# A nanobody against a YdhG-like protein

The surface covered by this nanobody belonged to a YdhG-like domain-containing protein from Pedobacter. It combined tyrosine-bearing strands, a helical patch of hydrophobic side chains, and flanking loops with charged residues.

Target sequence: MKTDFVEIFQTIRAGLQPYTANGFTALVNSETNYELWSERKVSFEGRKEAPMYFTSVKILKGYVGFYLMSLYIEPELKAMLHPDLLKLLKGKSCFNIKRMDDTLMAQIDEALAVTFTFYKQKGWV

Starting nanobody: EVQLVESGGGLVQPGGSLTLSCAASGFTDPIDEMAWYRQAPGKKRELVAGIAPGDYANYADSVKGRFTISRDNAKNSVYLQMNSLRAEDTAVYYCAAETSSSDSSDEFDYWGQGTLVTVSS

The two are predicted to dock like this:
Amino acid sequence: MKTDFVEIFQTIRAGLQPYTANGFTALVNSETNYELWSERKVSFEGRKEAPMYFTSVKILKGYVGFYLMSLYIEPELKAMLHPDLLKLLKGKSCFNIKRMDDTLMAQIDEALAVTFTFYKQKGWV
Amino acid sequence: EVQLVESGGGLVQPGGSLTLSCAASGFTDPIDEMAWYRQAPGKKRELVAGIAPGDYANYADSVKGRFTISRDNAKNSVYLQMNSLRAEDTAVYYCAAETSSSDSSDEFDYWGQGTLVTVSS
Repeated sequence: MKTDFVEIFQTIRAGLQPYTANGFTALVNSETNYELWSERKVSFEGRKEAPMYFTSVKILKGYVGFYLMSLYIEPELKAMLHPDLLKLLKGKSCFNIKRMDDTLMAQIDEALAVTFTFYKQKGWV
Repeated sequence: EVQLVESGGGLVQPGGSLTLSCAASGFTDPIDEMAWYRQAPGKKRELVAGIAPGDYANYADSVKGRFTISRDNAKNSVYLQMNSLRAEDTAVYYCAAETSSSDSSDEFDYWGQGTLVTVSS
């Protein structure tokens, strides 16, 4: 059980890092913010061709924020995520994480896989 | 104290253009989504455009191709470029925001006071 935000951040970041071998680039990579973007310049839904934001993890005030942009774009993907992970979701795409264990990290890994598949199906990566 | 302040409203002729601005201040969490809503007299308030992390934008069908939302994260500001304005675009325009810790996933928690746009010949 981790409750230190630096430890939680590093745990999630370690789960994100392998996606840099799957077509994503860490366009933000600091001690408190790690963001993965696809540099495959995509035009969709009135948006100019630009890199596509995928996911990030950030140390924020009072929690670690884990973002999945796919949930903003396609809310129906929530049905494919673990209910316990969904309890942490605030707003449309940010999970507010204050405690970490192997169970939660496995649920995060599963959510990453689901949303990566969505990006592949759309041709965004 | 949290504030959203709209500006840039005014009187414009049909076919004209206006740029609305909204400045956010006093927020302690990241602002993840910002949006523009509008309300014409006697009508329900409706979404015009929203912008999310990664500058993902969405638009009401009635404004697609004419309006563009953008944001400047360094200034905590959102903009609405309105082109090819029509009489039906006449409304009070409101800025709304949702943070990374907002309680409701489907509703905006923070609202500005509004700026009037009048499109008239």

Residues are numbered sequentially along each chain, without an antibody numbering scheme. At the start, the binder's CDR1 met target Tyr63, Tyr67 and Tyr72, CDR2 covered the helical patch, and CDR3 reached the target loop from Lys90 to Lys92. All structures and binding outcomes were computed, and none was tested by experiment. Each variant was compared with the baseline, the best design up to that point, and its swaps were discarded unless described as kept.

## 1. A57L

Binder Ala57, in CDR2, only grazed target Glu45. With A57L, predicted binding came out stronger than for the baseline, and the swap was kept. Leucine made no consistent contact with the target, so the contacts did not explain the gain.

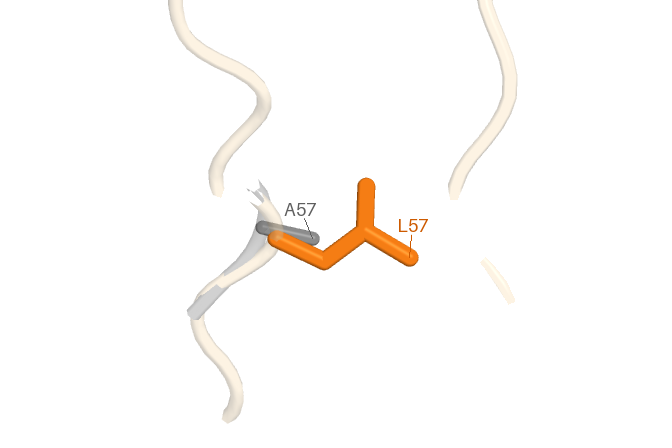
A57L, with no target residue near enough to draw; close-ups show old side chains in gray, new ones in orange and target residues in blue. These views use one predicted model apiece and draw its polar contacts as dashes; the discussion ignores those that don't recur across predictions.

## 2. G54E+S102N

Binder Gly54 (CDR2) and Ser102 (CDR3) made backbone hydrogen bonds to target Arg47 and Gly91, respectively. Predicted binding with G54E+S102N worsened sharply. The binder could not be placed reliably, leaving the new contacts unknown. Either larger side chain might have disturbed a close backbone approach.

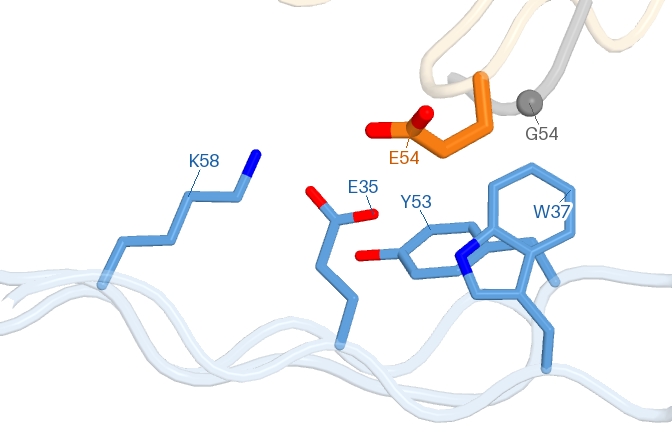
G54E, with target Glu35, Trp37, Tyr53 and Lys58.

## 3. P30I+A52Y

Binder Pro30 (CDR1) rested against target Leu60, and binder Ala52 (CDR2) against target Tyr72. The P30I+A52Y form was predicted to perform far worse than the baseline. Both contacts survived, but hydrogen bonds from binder Gly54 to target Arg47 and binder Glu98 to target Lys92 disappeared. Added bulk or the loss of proline's rigidity may have shifted the loops.

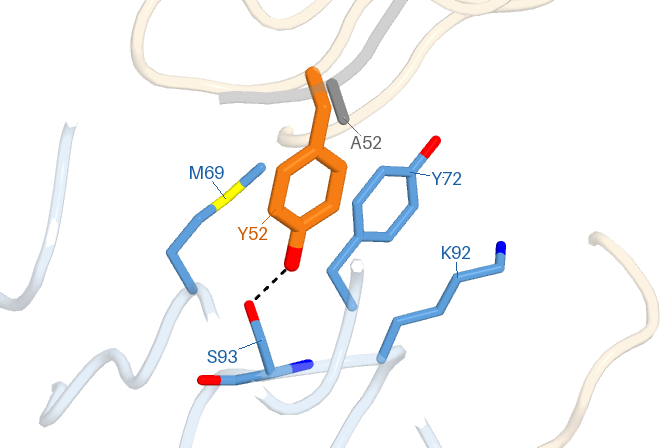
A52Y, with target Met69, Tyr72, Lys92 and Ser93.

## 4. F108I

Binder Phe108, in CDR3, brushed target Lys92. F108I weakened predicted affinity. Isoleucine retained that marginal contact, yet binder Gly54 lost its bond to target Arg47. The aromatic ring may have supported the binder's own loop structure.

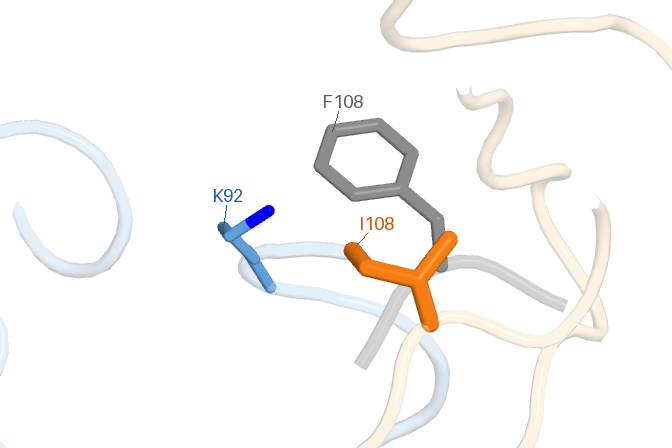
F108I, with target Lys92.

## 5. Y56W

Binder Tyr56, in CDR2, nestled among target Phe44, Met52, Met69, Tyr72 and Ile73. When Y56W was applied, computed binding went up, and the swap was kept. Tryptophan retained these partners and also reached target Trp124. Its larger ring system probably filled the hydrophobic patch more completely.

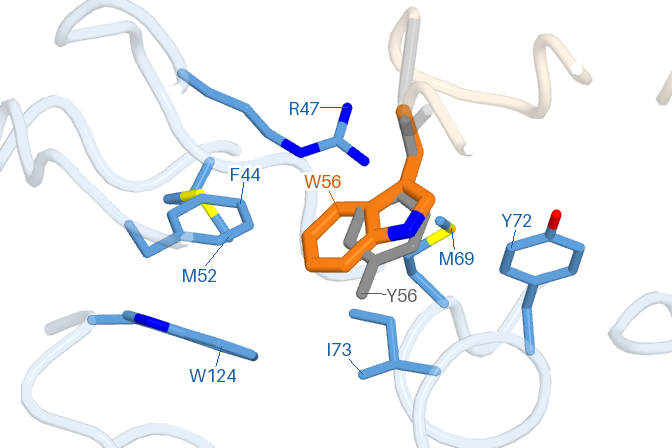
Y56W, with target Phe44, Met52, Met69, Tyr72, Ile73 and Trp124.

## 6. S100M

Binder Ser100, in CDR3, touched target Cys94 and hydrogen-bonded to target Tyr63 and, through its backbone, Asn96. For S100M, predicted binding was much lower. Methionine gained contact with target Tyr67 but lost the Tyr63 bond. Binder Asp29 also lost its bond to that tyrosine, and binder Glu98 its hydrogen bond to target Lys92. A long nonpolar chain apparently disrupted a network suited to a small hydroxyl.

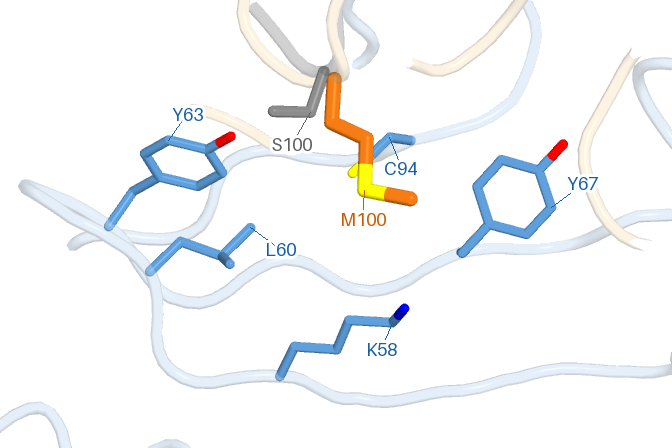
S100M, with target Tyr63, Tyr67 and Cys94.

## 7. S104W

Binder Ser104, in CDR3, lay against target Lys90. With S104W, modelled binding came out weaker than for the baseline. Tryptophan touched target Lys78, Leu89, Gly91 and Lys92 and hydrogen-bonded to the Gly91 backbone. These contacts did not explain the decline, a reminder that a wider footprint need not help.

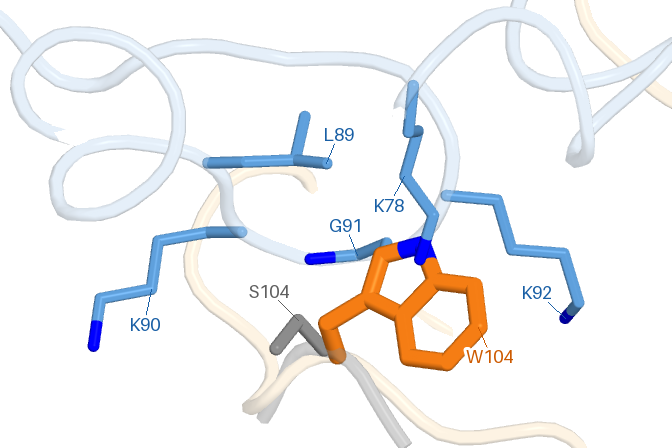
S104W, with target Lys78 and Leu89 through Lys92.

## 8. S101K

Binder Ser101, in CDR3, leaned on target Tyr63. Predicted binding with S101K worsened. Lysine preserved that contact and added none, so its long, charged chain may have been costly to accommodate without a partner.

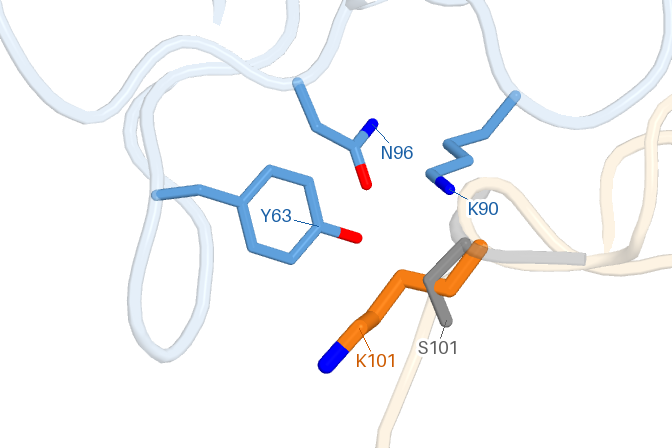
S101K, with target Tyr63, Lys90 and Asn96.

## 9. S102A

Binder Ser102 shared a backbone-to-backbone hydrogen bond with target Gly91. The S102A form performed worse than the baseline in the prediction. That bond vanished, as did the contact between binder Ser104 and target Lys90. Since alanine has the same backbone groups, the serine hydroxyl probably helped position the loop.

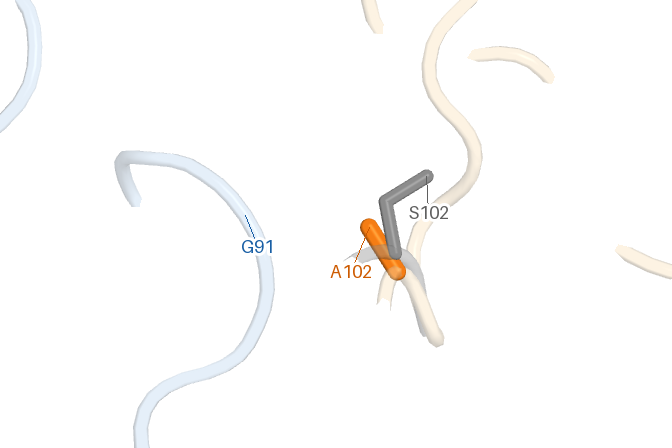
S102A, with target Gly91.

## 10. D32F

Binder Asp32, in CDR1, touched and hydrogen-bonded to target Tyr67. D32F reduced computed affinity. Phenylalanine spread across target Tyr67, Met69, Tyr72 and Ser93 but could not make the bond, and binder Ser100 switched its own hydrogen bond from target Tyr63 to Tyr67. The extra packing seemingly failed to repay the altered polar network.

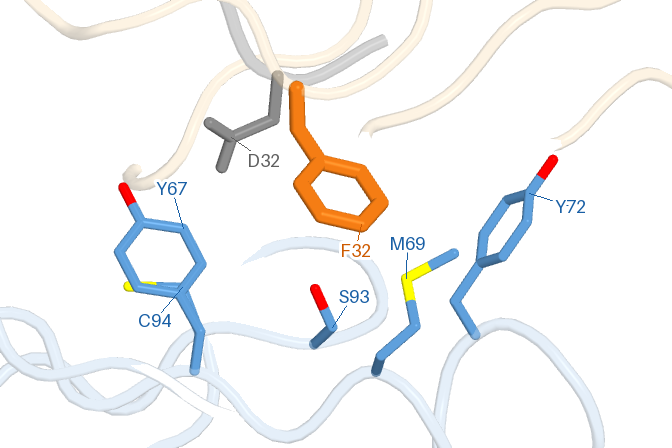
D32F, with target Tyr67, Met69, Tyr72 and Ser93.

## 11. E33D+S104L

Binder Glu33, in CDR1, hydrogen-bonded to target Tyr72 and formed a salt bridge with target Lys92, while binder Ser104 touched target Lys90. When E33D+S104L was applied, predicted binding fell steeply. Aspartate retained the salt bridge but lost the hydrogen bond, and leucine met target Leu89 instead of Lys90. Binder Asn58 and Glu98 also lost hydrogen bonds. Aspartate may have been too short, although neither swap was tested alone.

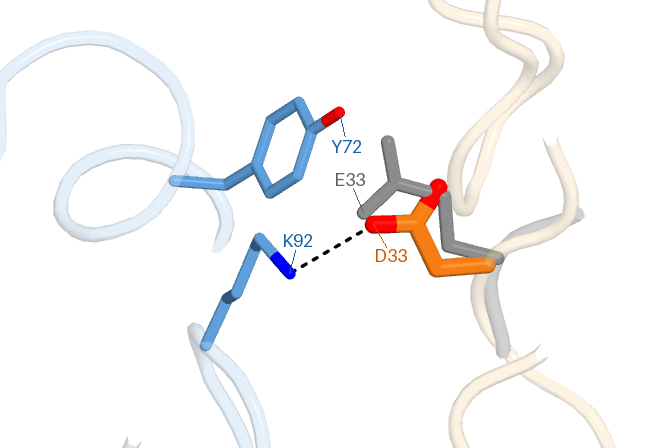
E33D, with target Tyr72 and Lys92.

## 12. N58Y

Binder Asn58, in CDR2, hydrogen-bonded to target Tyr72. For N58Y, modelled binding was lower. The new ring only skimmed that residue, suggesting that the compact amide had better geometry for bonding.

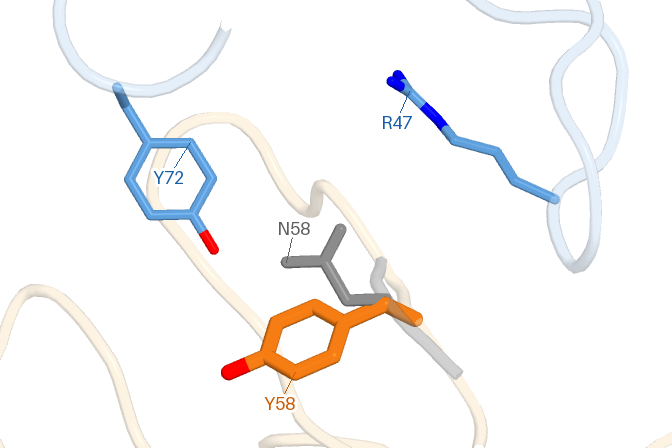
N58Y, with target Arg47 and Tyr72.

## 13. S101E

Binder Ser101 still rested against target Tyr63. With S101E, predicted binding came out far weaker than for the baseline. Glutamate maintained the contact, but binder Ser104 parted from target Lys90. Because lysine had also hurt, size or the burial of either charge was a plausible cause.

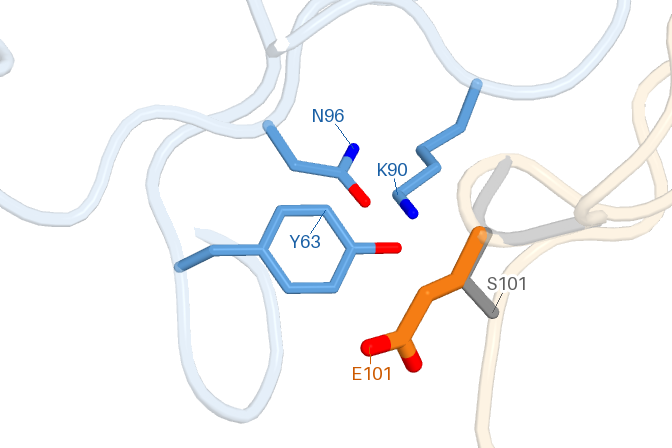
S101E, with target Tyr63, Lys90 and Asn96.

## 14. P53I+E98Y

Binder Pro53 (CDR2) touched target Tyr53 and Met69. Binder Glu98 (CDR3) touched target Gly91 and held target Lys92 through a salt bridge and a hydrogen bond to its backbone. Predicted binding with P53I+E98Y improved, and both swaps were kept. Isoleucine additionally reached target Tyr67, while tyrosine lay against target Gly91 and Lys92 without the polar bonds. Better packing probably outweighed their loss, but neither swap could be credited separately.

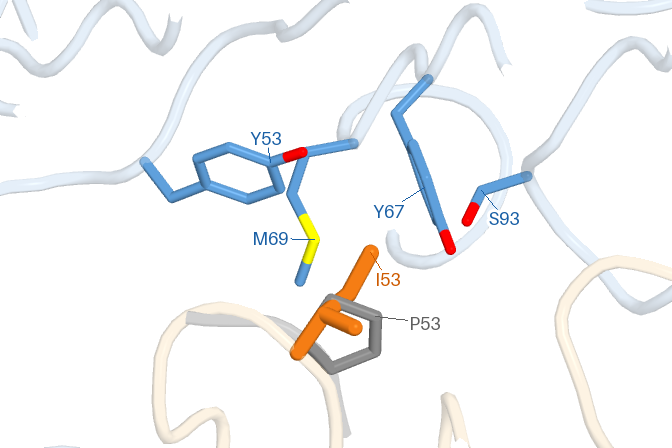
P53I, with target Tyr53, Tyr67, Met69 and Ser93.

## 15. W56V

Binder Trp56 occupied the hydrophobic patch around target Met69. The W56V form was predicted to perform worse than the baseline. Valine no longer reached target Met52, Ile73 or Trp124, and binder Gly54 and Asn58 lost their hydrogen bonds. Together with Y56W, this suggested that the patch rewarded a large ring more than hydrophobicity alone.

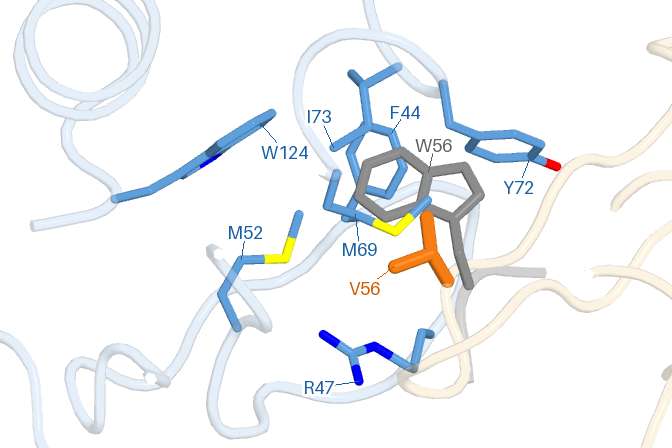
W56V, with target Phe44, Met52, Met69, Tyr72, Ile73 and Trp124.

## 16. A52Y+D106Q

Binder Ala52 touched target Tyr72, and binder Asp106 (CDR3) grazed target Lys92. A52Y+D106Q weakened predicted affinity. Tyrosine added contact with target Met69 and a hydrogen bond to target Ser93, while glutamine found no lasting partner. Binder Ile53 lost contact with target Met69, hinting at crowding, although A52Y was never tested alone.

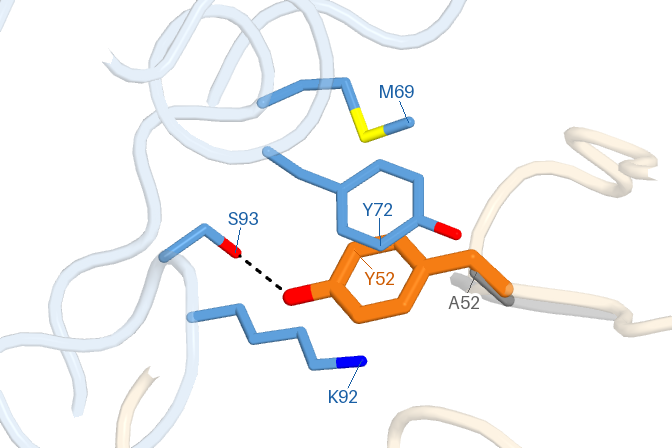
A52Y, with target Met69, Tyr72, Lys92 and Ser93.

## 17. G54M

Binder Gly54 hydrogen-bonded through its backbone to target Arg47. When G54M was applied, computed binding went down. Methionine settled against target Glu35, Trp37 and Tyr53. Target Arg47 bonded to binder Leu57 and Asn58 instead, and binder Trp56 lost contact with target Trp124. A side chain here probably displaced CDR2, which would also fit the result of G54E+S102N.

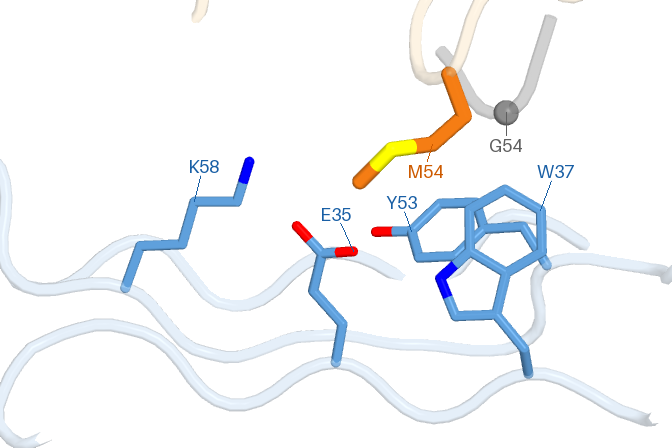
G54M, with target Glu35, Trp37, Tyr53 and Lys58.

## The final design and what the target favored

The best design carried P53I+Y56W+A57L+E98Y. It had a confidently modelled interface and was predicted to bind far better than the start.

Final nanobody: EVQLVESGGGLVQPGGSLTLSCAASGFTDPIDEMAWYRQAPGKKRELVAGIAIGDWLNYADSVKGRFTISRDNAKNSVYLQMNSLRAEDTAVYYCAAYTSSSDSSDEFDYWGQGTLVTVSS

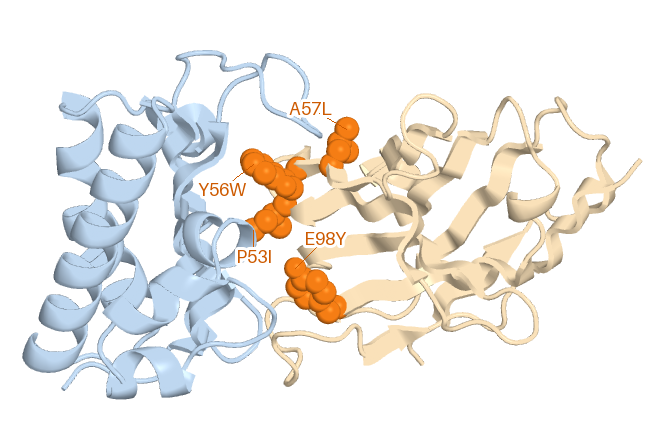
The final complex, with the target pale blue, the binder pale orange and the changed side chains as orange spheres.

The predictions favored a large aromatic at binder position 56, where tryptophan covered the target's hydrophobic patch. They also favored binder Ile53 and Tyr98 as a pair, the first against target tyrosines and Met69, the second against target Gly91 and Lys92. Binder Leu57 helped for reasons that remained unclear.

Around this packing, the predictions favored retaining the binder's hydrogen-bonding side chains: Asp29 and Ser100 for target Tyr63, Asp32 for target Tyr67, and Glu33 and Asn58 for target Tyr72, with the glutamate also bridging to target Lys92. Small residues suited the binder's close approaches, namely glycine at 54 and serine at 100 through 102.

Within the binder, the predictions argued against replacing those hydrogen-bond partners with bulky hydrophobic residues, placing long charged chains at 101, enlarging 54 or 104, and shrinking the aromatics at 56 or 108. Tyrosine at 52 was also suspect, though only on the evidence of paired swaps.